Scientist: The target is the UPF0235 protein DRN74_01475 from a Micrarchaeota archaeon: MIKEIREGCLLDVEIKPHSEAFSIEGLDPWQNRVKIRVKASPLKGKANRELLSNLKQIIGADVEIVKGEHSTKKTLLIRAKKGEIKKRLNL

The starting antibody Fv, with heavy (HC) and light (LC) chains each numbered sequentially, is: VH: EVQLVESGGGLVQPGGSLRLSCAASGFTLSDYAMHWVRQAPGKGLEWVAYINTEDGSTSYADSVKGRFTISADTSKNTAYLQMNSLRAEDTAVYYCARSPPDPTSSGVMAYWGQGTLVTVSS VL: DIQMTQSPSSLSASVGDRVTITCRASQSINKFLAWYQQKPGKAPKLLIYSASTLQSGVPSRFSGSRSGTDFTLTISSLQPEDFATYYCQQYGKPPATFGQGTKVEIK

Co-folded model of the target and the binder:
Amino acid sequence: MIKEIREGCLLDVEIKPHSEAFSIEGLDPWQNRVKIRVKASPLKGKANRELLSNLKQIIGADVEIVKGEHSTKKTLLIRAKKGEIKKRLNL
Amino acid sequence: EVQLVESGGGLVQPGGSLRLSCAASGFTLSDYAMHWVRQAPGKGLEWVAYINTEDGSTSYADSVKGRFTISADTSKNTAYLQMNSLRAEDTAVYYCARSPPDPTSSGVMAYWGQGTLVTVSS
Amino acid sequence: DIQMTQSPSSLSASVGDRVTITCRASQSINKFLAWYQQKPGKAPKLLIYSASTLQSGVPSRFSGSRSGTDFTLTISSLQPEDFATYYCQQYGKPPATFGQGTKVEIK
């Protein structure tokens, strides 16, 4: 789920677009992914921009998609320490 | 109303094969995880298999790995369990089950079918 | 695999009694535990998941709690329709594992 690397941490997520509100739902331990709802459609990168913008604001660090840009299953690089990510995302 | 209806059970000899179907109604199959769980006569519950119906990823109990295959056909709103190389210890009622709406609970079985009996006997 | 040790194996109780069933995980599963009810000849029914979250349509007399790796299902005032077998299930990671069940019988 969260893997420490030299540049920060990798976080595996799964996105549900077309949701009523942006929401970090928490870990699905079965799939070992953090489940996140986004309001935007997946079209034209809208869901991705909403995801990255909200996570940057919540965590206070740069976030980028390193795997799964066109998939609901994504791996994110977050330029922050593991403990800060867990605290800010209430994991 | 959420409904799951299993079919395809019956009597089969050891080494044989069966394909179970789980017809879903009242929801879109691709929105939820699906499971198969079995219960031998007079015994407890044993988890068998899981599928993420959106991306097709699966997992299996060790007791069935390599012999059983879970699948889903979203166009028919139906999940399947292909059971090969059947053994006497596979005798059980087989249930299909759907996860709850909570996106963090794909390992939970919120809605169940009534089950289909598979008997493996010579 | 994560083993789930459920106790007691059976109990006898009267309508109106408070009933407590426990389940212990062999390793940490966080809050990722579900409770099911099963009546003879019927499919299991989900009661509780995430240790304490009540499934929709389940009466409020059912509740769940967690202390570390120990989990408790409580029925605050047993009703005639509650005589059944109860199973816990961990979903912290595959494979899912169930307790062996607790049969609740009429005294």
């Amino acid at each position: 789920m969260i893997k420490e690397i030299r540049e920060g941490c990798l976080l595996d997520v799964e996105i549900k677009p077309h949701s009523e509100a942006f929401s970090i739902e928490g870990l699905d331990p079965w799939q070992n992914r953090v489940k996140i709802r986004v309001k935007a459609s997946p079209l034209k990168g809208k869901a991705n921009r909403e995801l990255l913008s909200n996570l940057k604001q919540i965590i206070g660090a740069d976030v980028e998609i390193v795997k799964g840009e066109h998939s609901t299953k994504k791996t994110l690089l977050i330029r922050a320490k593991k403990g800060e990510i867990k605290k800010r995302l209430n994991l | 109303e959420v409904q799951l209806v299993e079919s395809g059970g019956g009597l089969v000899q050891p080494g044989g094969s069966l394909r179970l179907s789980c017809a879903a109604s009242g929801f879109t199959l691709s929105d939820y995880a699906m499971h198969w769980v079995r219960q031998a006569p007079g015994k407890g519950l044993e988890w068998v298999a899981y599928i993420n119906t959106e991306d097709g990823s699966t997992s299996y109990a060790d007791s069935v790995k390599g012999r059983f295959t879970i699948s889903a056909d979203t166009s028919k709103n139906t999940a399947y369990l292909q059971m090969n190389s059947l053994r006497a210890e596979d005798t059980a009622v087989y249930y299909c089950a759907r996860s709850p709406p909570d996106p963090t609970s794909s390992g939970v079985m919120a809605y169940w079918g009534q089950g289909t009996l598979v008997t493996v006997s010579s | 695999d994560i083993q789930m040790t459920q106790s007691p194996s059976s109990l006898s109780a009267s309508v109106g009694d408070r009933v407590t069933i426990t389940c212990r995980a062999s390793q940490s599963i966080n809050k990722f535990l579900a409770w099911y009810q099963q009546k003879p000849g019927k499919a299991p029914k989900l009661l509780i998941y995430s240790a304490s979250t009540l499934q929709s349509g389940v009466p409020s007399r059912f509740s769940g709690s967690r202390s570390g790796t120990d989990f408790t299902l409580t029925i605050s005032s047993l009703q005639p329709e509650d005589f059944a077998t109860y199973y816990c299930q961990q979903y912290g990671k595959p494979p899912a594992t169930f307790g062996q069940g607790t049969k609740v019988e009429i005294k």

What does the site look like?

Colleague: A target loop bearing Pro29, Trp30 and Gln31 meets both chains, with Trp30 against HC His35, Trp47 and Tyr50 and LC Tyr91, Pro94 and Ala96. The neighbouring strands carry target Glu14, Lys16, Glu25, Asp28, Lys35, Arg37 and Lys73. Every structure and binding outcome here is a computed prediction, not a measurement.

Scientist: What happens with aspartate in place of LC Phe32 and tryptophan in place of LC Tyr91?

Colleague: Predicted affinity decreases sharply. In the parent, our best design so far, both rings rest on target Pro29, and Tyr91 also meets Trp30. The variant cannot be placed reliably, so its contacts are unknown. A charge beside proline or an oversized ring could be responsible.

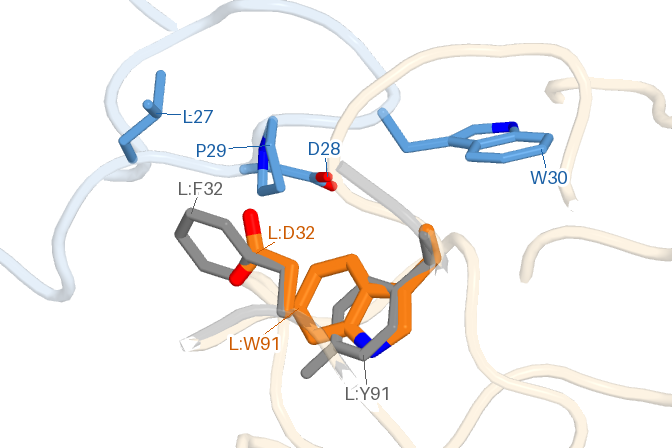
LC Phe32Asp and Tyr91Trp are overlaid on the parent's pose near target Pro29 and Trp30, with old side chains gray, new ones orange and target residues blue. In every panel, a dashed line is a polar contact in that particular model; the discussion ignores those that don't recur across predictions.

Scientist: And tyrosine in place of both HC Asn52 and HC Ser106?

Colleague: That scores below the parent. Tyr52, in CDR-H2, improves on asparagine's marginal contacts, hydrogen bonding to target Glu14 and lying against Gln31. But Tyr106, in CDR-H3, gives up serine's hydrogen bond to target Asp28 and only grazes the surface. That loss may outweigh the gains.

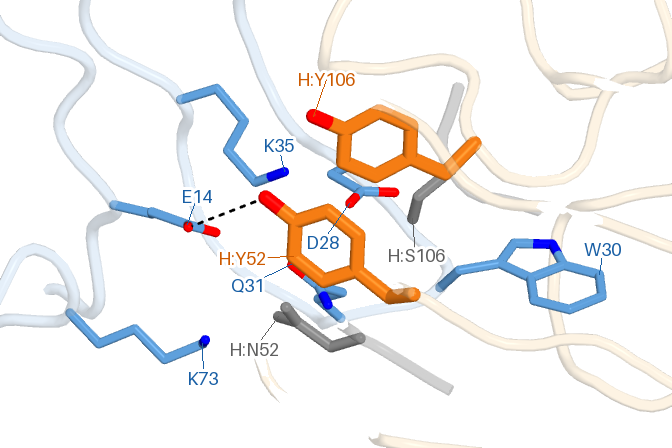
HC Asn52Tyr and Ser106Tyr are shown with target Glu14, Asp28 and Gln31.

Scientist: What about phenylalanine in place of HC Ser57, with glycine in place of HC Ser106?

Colleague: The pair is predicted to be very damaging, and no trustworthy pose emerges. Ser57, in CDR-H2, only brushes target Lys73 in the parent. Glycine has no hydroxyl to offer target Asp28, though the added bulk at 57 might matter as much.

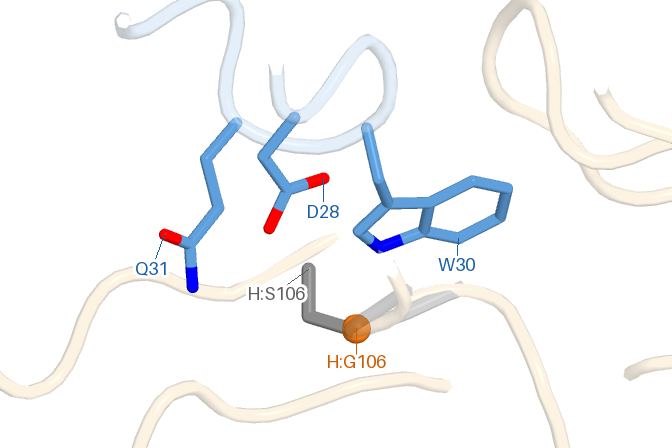
HC Ser106Gly is overlaid on the parent's pose beside target Asp28, Trp30 and Gln31.

Scientist: How does arginine in place of HC Asp55 fare?

Colleague: It is predicted to bind more weakly. Asp55, in CDR-H2, forms a salt bridge with target Lys73, whereas arginine hardly reaches Ser71 or Lys73. Reversing the charge probably turns an attraction into a repulsion.

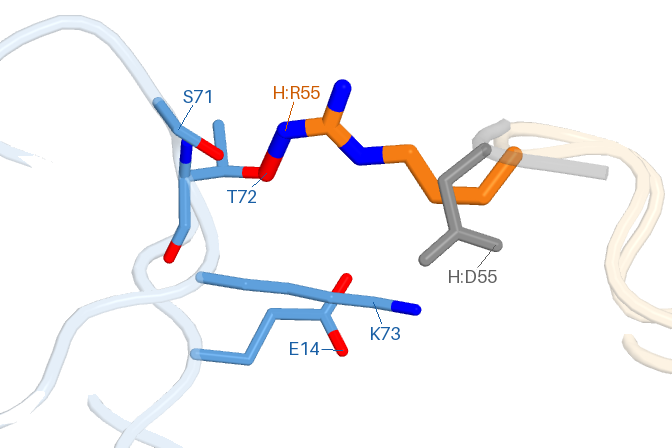
HC Asp55Arg is shown near target Ser71 and Lys73.

Scientist: And leucine in place of HC Pro103, in CDR-H3?

Colleague: Predicted affinity increases, and this becomes the parent. Leucine keeps proline's contacts with target Glu25 and Lys35, including the backbone hydrogen bond to Lys35, and extends to Lys16 and Arg37. HC Asp31 also gains a salt bridge with target Lys16. These charged target side chains have hydrocarbon stems, which leucine plausibly covers better.

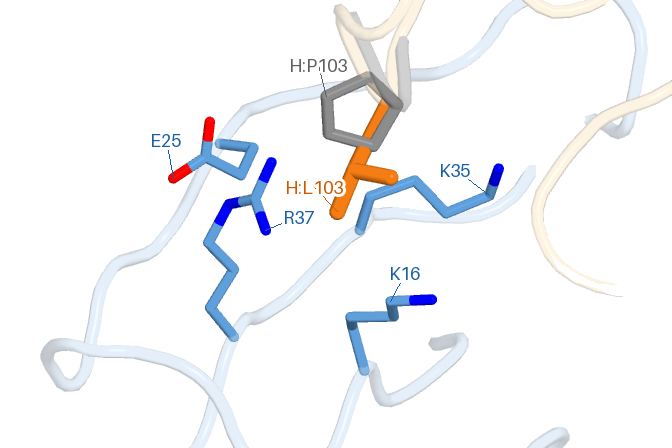
HC Pro103Leu is shown among target Lys16, Glu25, Lys35 and Arg37.

Scientist: What of phenylalanine in place of HC Tyr50 and arginine in place of HC Leu103?

Colleague: Together they are predicted to improve binding, so both carry forward. Phe50, in CDR-H2, stays against target Trp30 and trades a hydrogen bond to Gln31 for packing, while HC Asn52 and Ser106 pick up hydrogen bonds to Gln31. Arg103 keeps the backbone bond and adds a salt bridge to target Glu25, despite the like charges of Lys35 and Arg37 nearby. Either replacement could supply the gain.

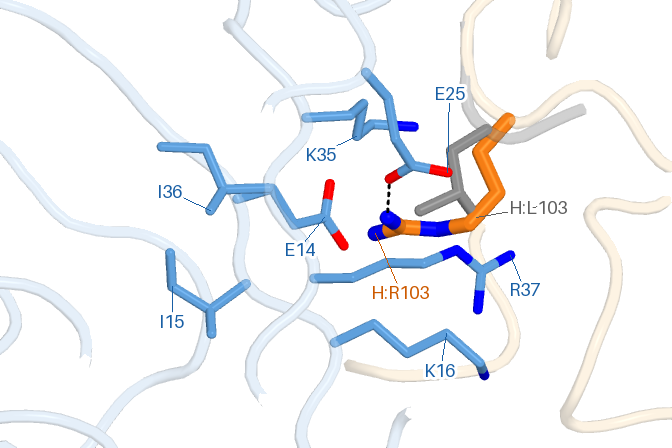
HC Leu103Arg is shown with target Lys16, Glu25, Lys35 and Arg37.

Scientist: Suppose we put leucine in place of HC Phe50 and isoleucine in place of LC Pro94.

Colleague: The variant scores far below the parent, with no dependable pose. Both original rings lie against target Trp30. Branched side chains may fit its flat face poorly, and losing proline could also loosen CDR-L3.

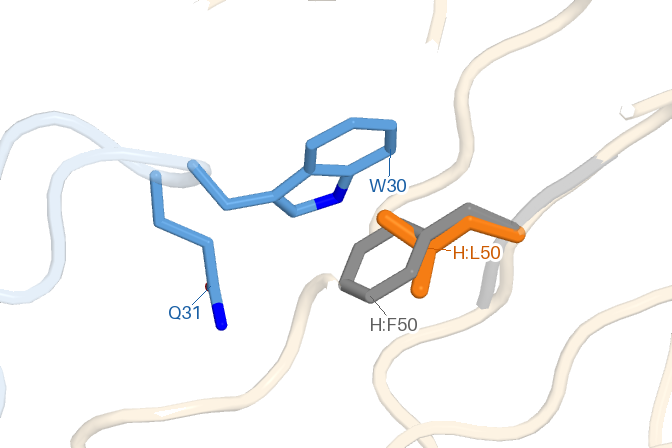
HC Phe50Leu is overlaid on the parent's pose beside target Trp30 and Gln31.

Scientist: And glycine in place of HC Phe50, with proline in place of LC Gly92?

Colleague: This is predicted to impair binding severely. Gly50 has no lasting target contact, while position 92 in CDR-L3 merely skims target Pro29 and Trp30 before and after. HC Asn52 loses its hydrogen bonds to target Glu14 and Gln31, and HC Asp31 its salt bridge. Removing the ring beside Trp30 seems a likely cause, although proline may distort its own loop.

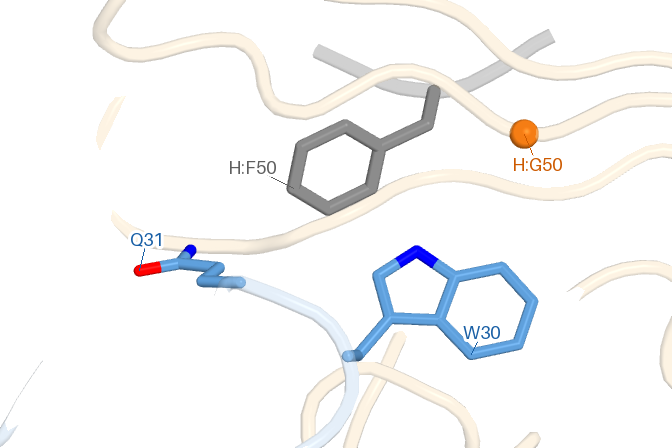
HC Phe50Gly is shown next to target Trp30 and Gln31.

Scientist: What does glutamate in place of HC Asp55 do?

Colleague: It is predicted to be tolerated, with no clear gain, so the parent stands. Glutamate keeps the salt bridge to target Lys73 and no longer sits close to the like charge of Glu14. Set beside the arginine result, this suggests that charge matters more here than length.

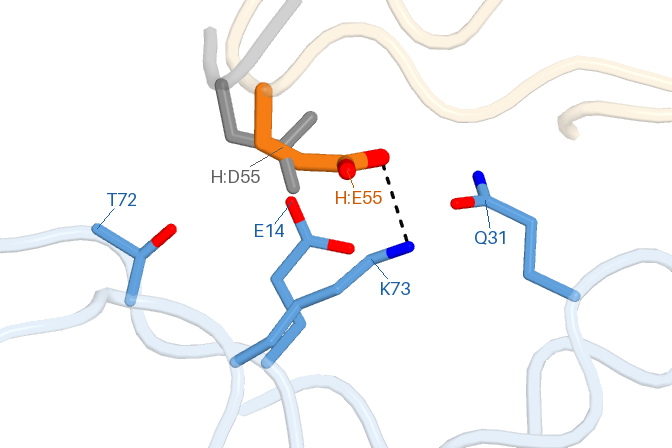
HC Asp55Glu is shown with target Glu14 and Lys73.

Scientist: How about histidine in place of HC Asn52 and phenylalanine in place of HC Thr104?

Colleague: Predicted affinity decreases steeply, and the pose is too uncertain to read. In the parent, Asn52 hydrogen bonds to target Glu14 and Gln31, and Thr104, in CDR-H3, lies along the strand from Glu25 through Gly26 to Leu27. A ring may not fit so near that backbone, but histidine could be at fault too.

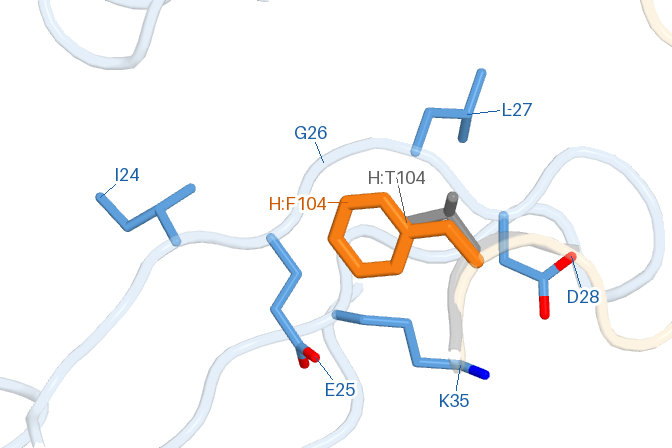
HC Thr104Phe is overlaid on the parent's pose along target Glu25, Gly26 and Leu27.

Scientist: And serine in place of HC Asp31, with leucine in place of HC Ser106?

Colleague: The variant is predicted to bind much more weakly. Ser31, in CDR-H1, loses the salt bridge to target Lys16. Leu106 touches target Asp28, Trp30 and Gln31, but of serine's hydrogen bonds to Asp28 and Gln31, only a backbone bond to Asp28 takes their place. HC Asn52 also lets go of target Glu14. The extra packing apparently cannot repay these polar losses.

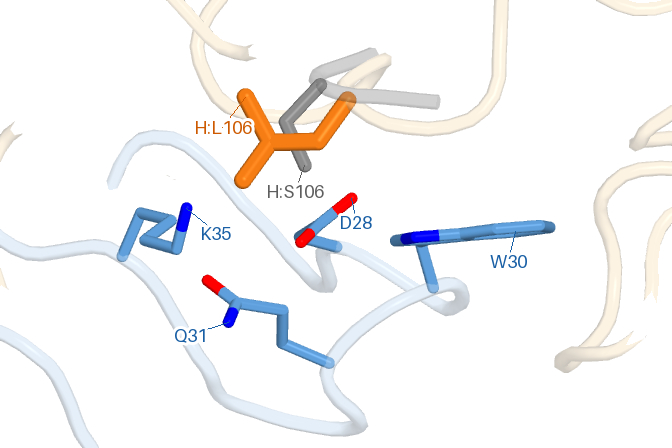
HC Ser106Leu is shown against target Asp28, Trp30 and Gln31.

Scientist: What happens with glutamine in place of HC Glu54 and glutamate in place of HC Asp55?

Colleague: Predicted binding is essentially unchanged, and neither is kept. Gln54, in CDR-H2, removes a like charge near target Glu14 and hydrogen bonds to the backbone of Ile15. Glu55 holds the Lys73 salt bridge and stays near Glu14, as aspartate does. The contacts don't explain why no gain follows.

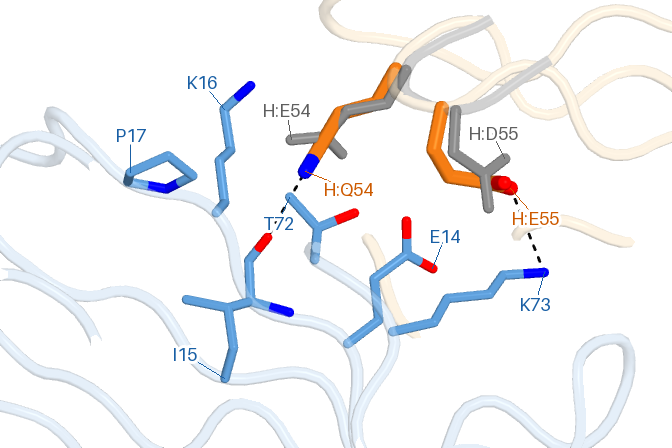
HC Glu54Gln and Asp55Glu are shown with target Glu14, Ile15 and Lys73.

Scientist: What about aspartate in place of HC Asn52 and isoleucine in place of HC Arg103?

Colleague: The combination is predicted to be advantageous and becomes the parent. Asp52 keeps the hydrogen bond to target Gln31 and adds a salt bridge to Lys73, though it now faces Glu14 as a like charge. Ile103 gives up the Glu25 salt bridge and the Lys16 contact, but nestles against Glu25, Lys35 and Arg37 with the backbone bond intact. HC Glu54 now pairs with target Lys16 and touches Thr72. Removing a positive charge from beside Lys35 and Arg37 may help, as may the new ion pairs.

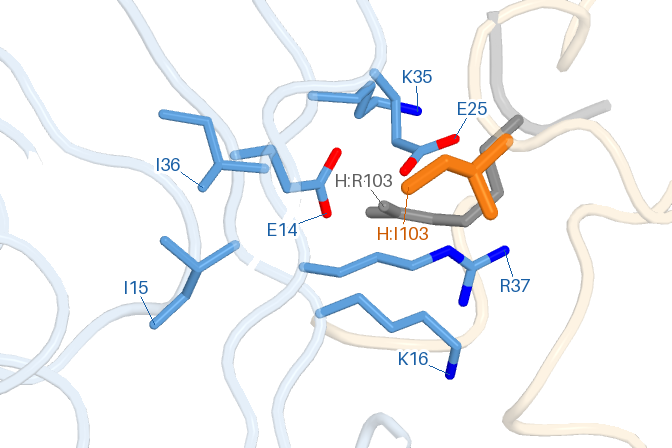
HC Arg103Ile is shown among target Glu25, Lys35 and Arg37.

Scientist: And isoleucine in place of HC Ser57, with leucine in place of LC Phe32?

Colleague: That scores far below the parent. Ser57 by now hydrogen bonds to target Lys73, which isoleucine's side chain cannot do. Leu32 still meets target Pro29, but HC Asp31 and Glu54 both lose their salt bridges to Lys16, and HC Phe50 leaves Gln31. Losses so scattered suggest that the binder shifts.

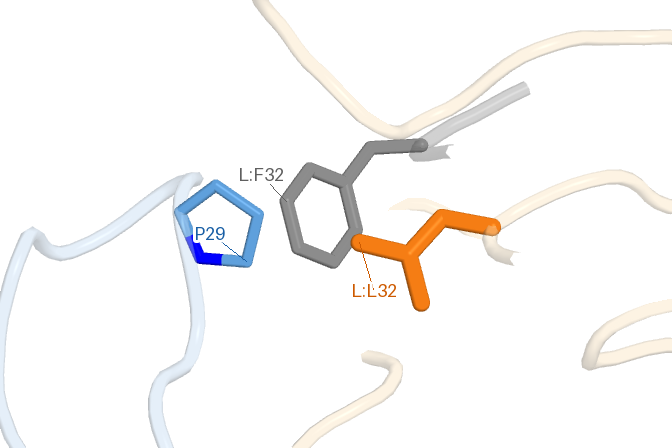
LC Phe32Leu is shown beside target Pro29.

Scientist: How does tyrosine in place of HC Asp52 fare with leucine in place of HC Ser106?

Colleague: A large decrease in affinity is predicted. Tyr52 forfeits the salt bridge to target Lys73 and the hydrogen bond to Gln31, making only glancing contacts. Leu106 rests on target Asp28 and Gln31 without serine's hydrogen bond. HC Ser57 gains a bond to Gln31, but that seems too little compensation.

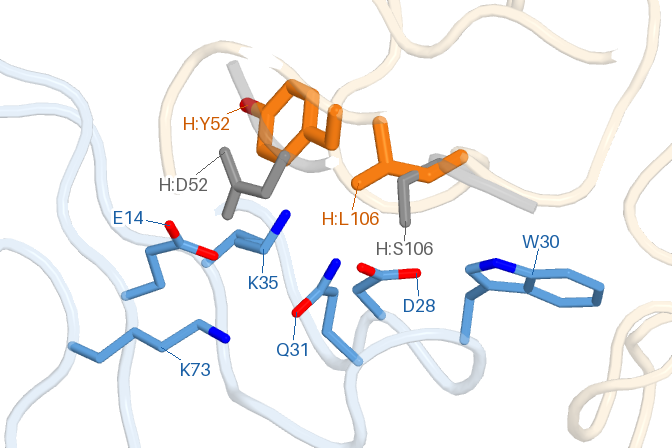
HC Asp52Tyr and Ser106Leu are shown with target Asp28, Gln31 and Lys73.

Scientist: Which design is best overall?

Colleague: The one with phenylalanine in place of HC Tyr50, aspartate in place of HC Asn52 and isoleucine in place of HC Pro103. It is predicted to bind far more tightly than the start, with a confidently modelled interface: VH: EVQLVESGGGLVQPGGSLRLSCAASGFTLSDYAMHWVRQAPGKGLEWVAFIDTEDGSTSYADSVKGRFTISADTSKNTAYLQMNSLRAEDTAVYYCARSPPDITSSGVMAYWGQGTLVTVSS VL: DIQMTQSPSSLSASVGDRVTITCRASQSINKFLAWYQQKPGKAPKLLIYSASTLQSGVPSRFSGSRSGTDFTLTISSLQPEDFATYYCQQYGKPPATFGQGTKVEIK

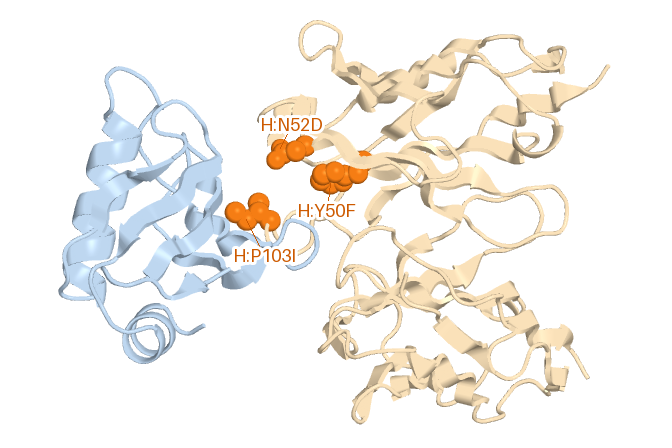
The final complex is shown with the target pale blue, the binder pale orange and side chains that differ from the start as orange spheres.

Scientist: So what does this target want from a binder?

Colleague: The predictions favor rings around its protruding loop: HC His35, Trp47 and Phe50 with LC Pro94 and Ala96 at target Trp30, and LC Phe32 and Tyr91 at Pro29. They favor acids at HC 52 and 55 for target Lys73, and at HC 31 and 54 for Lys16, though an earlier parent tolerates glutamine at 54. HC 103 suits a branched hydrophobic side chain across target Glu25, Lys35 and Arg37, although arginine is also accommodated. Small hydroxyl-bearing residues suit HC 57, 104 and 106, facing target Lys73, the Gly26 strand and Asp28 respectively.

The predictions argue against a positive charge at HC 55, losing the rings around target Pro29 and Trp30, and bulky side chains at HC 52, 57, 104 or 106. Only the first warning rests on a single replacement; the others come from pairs and are less certain.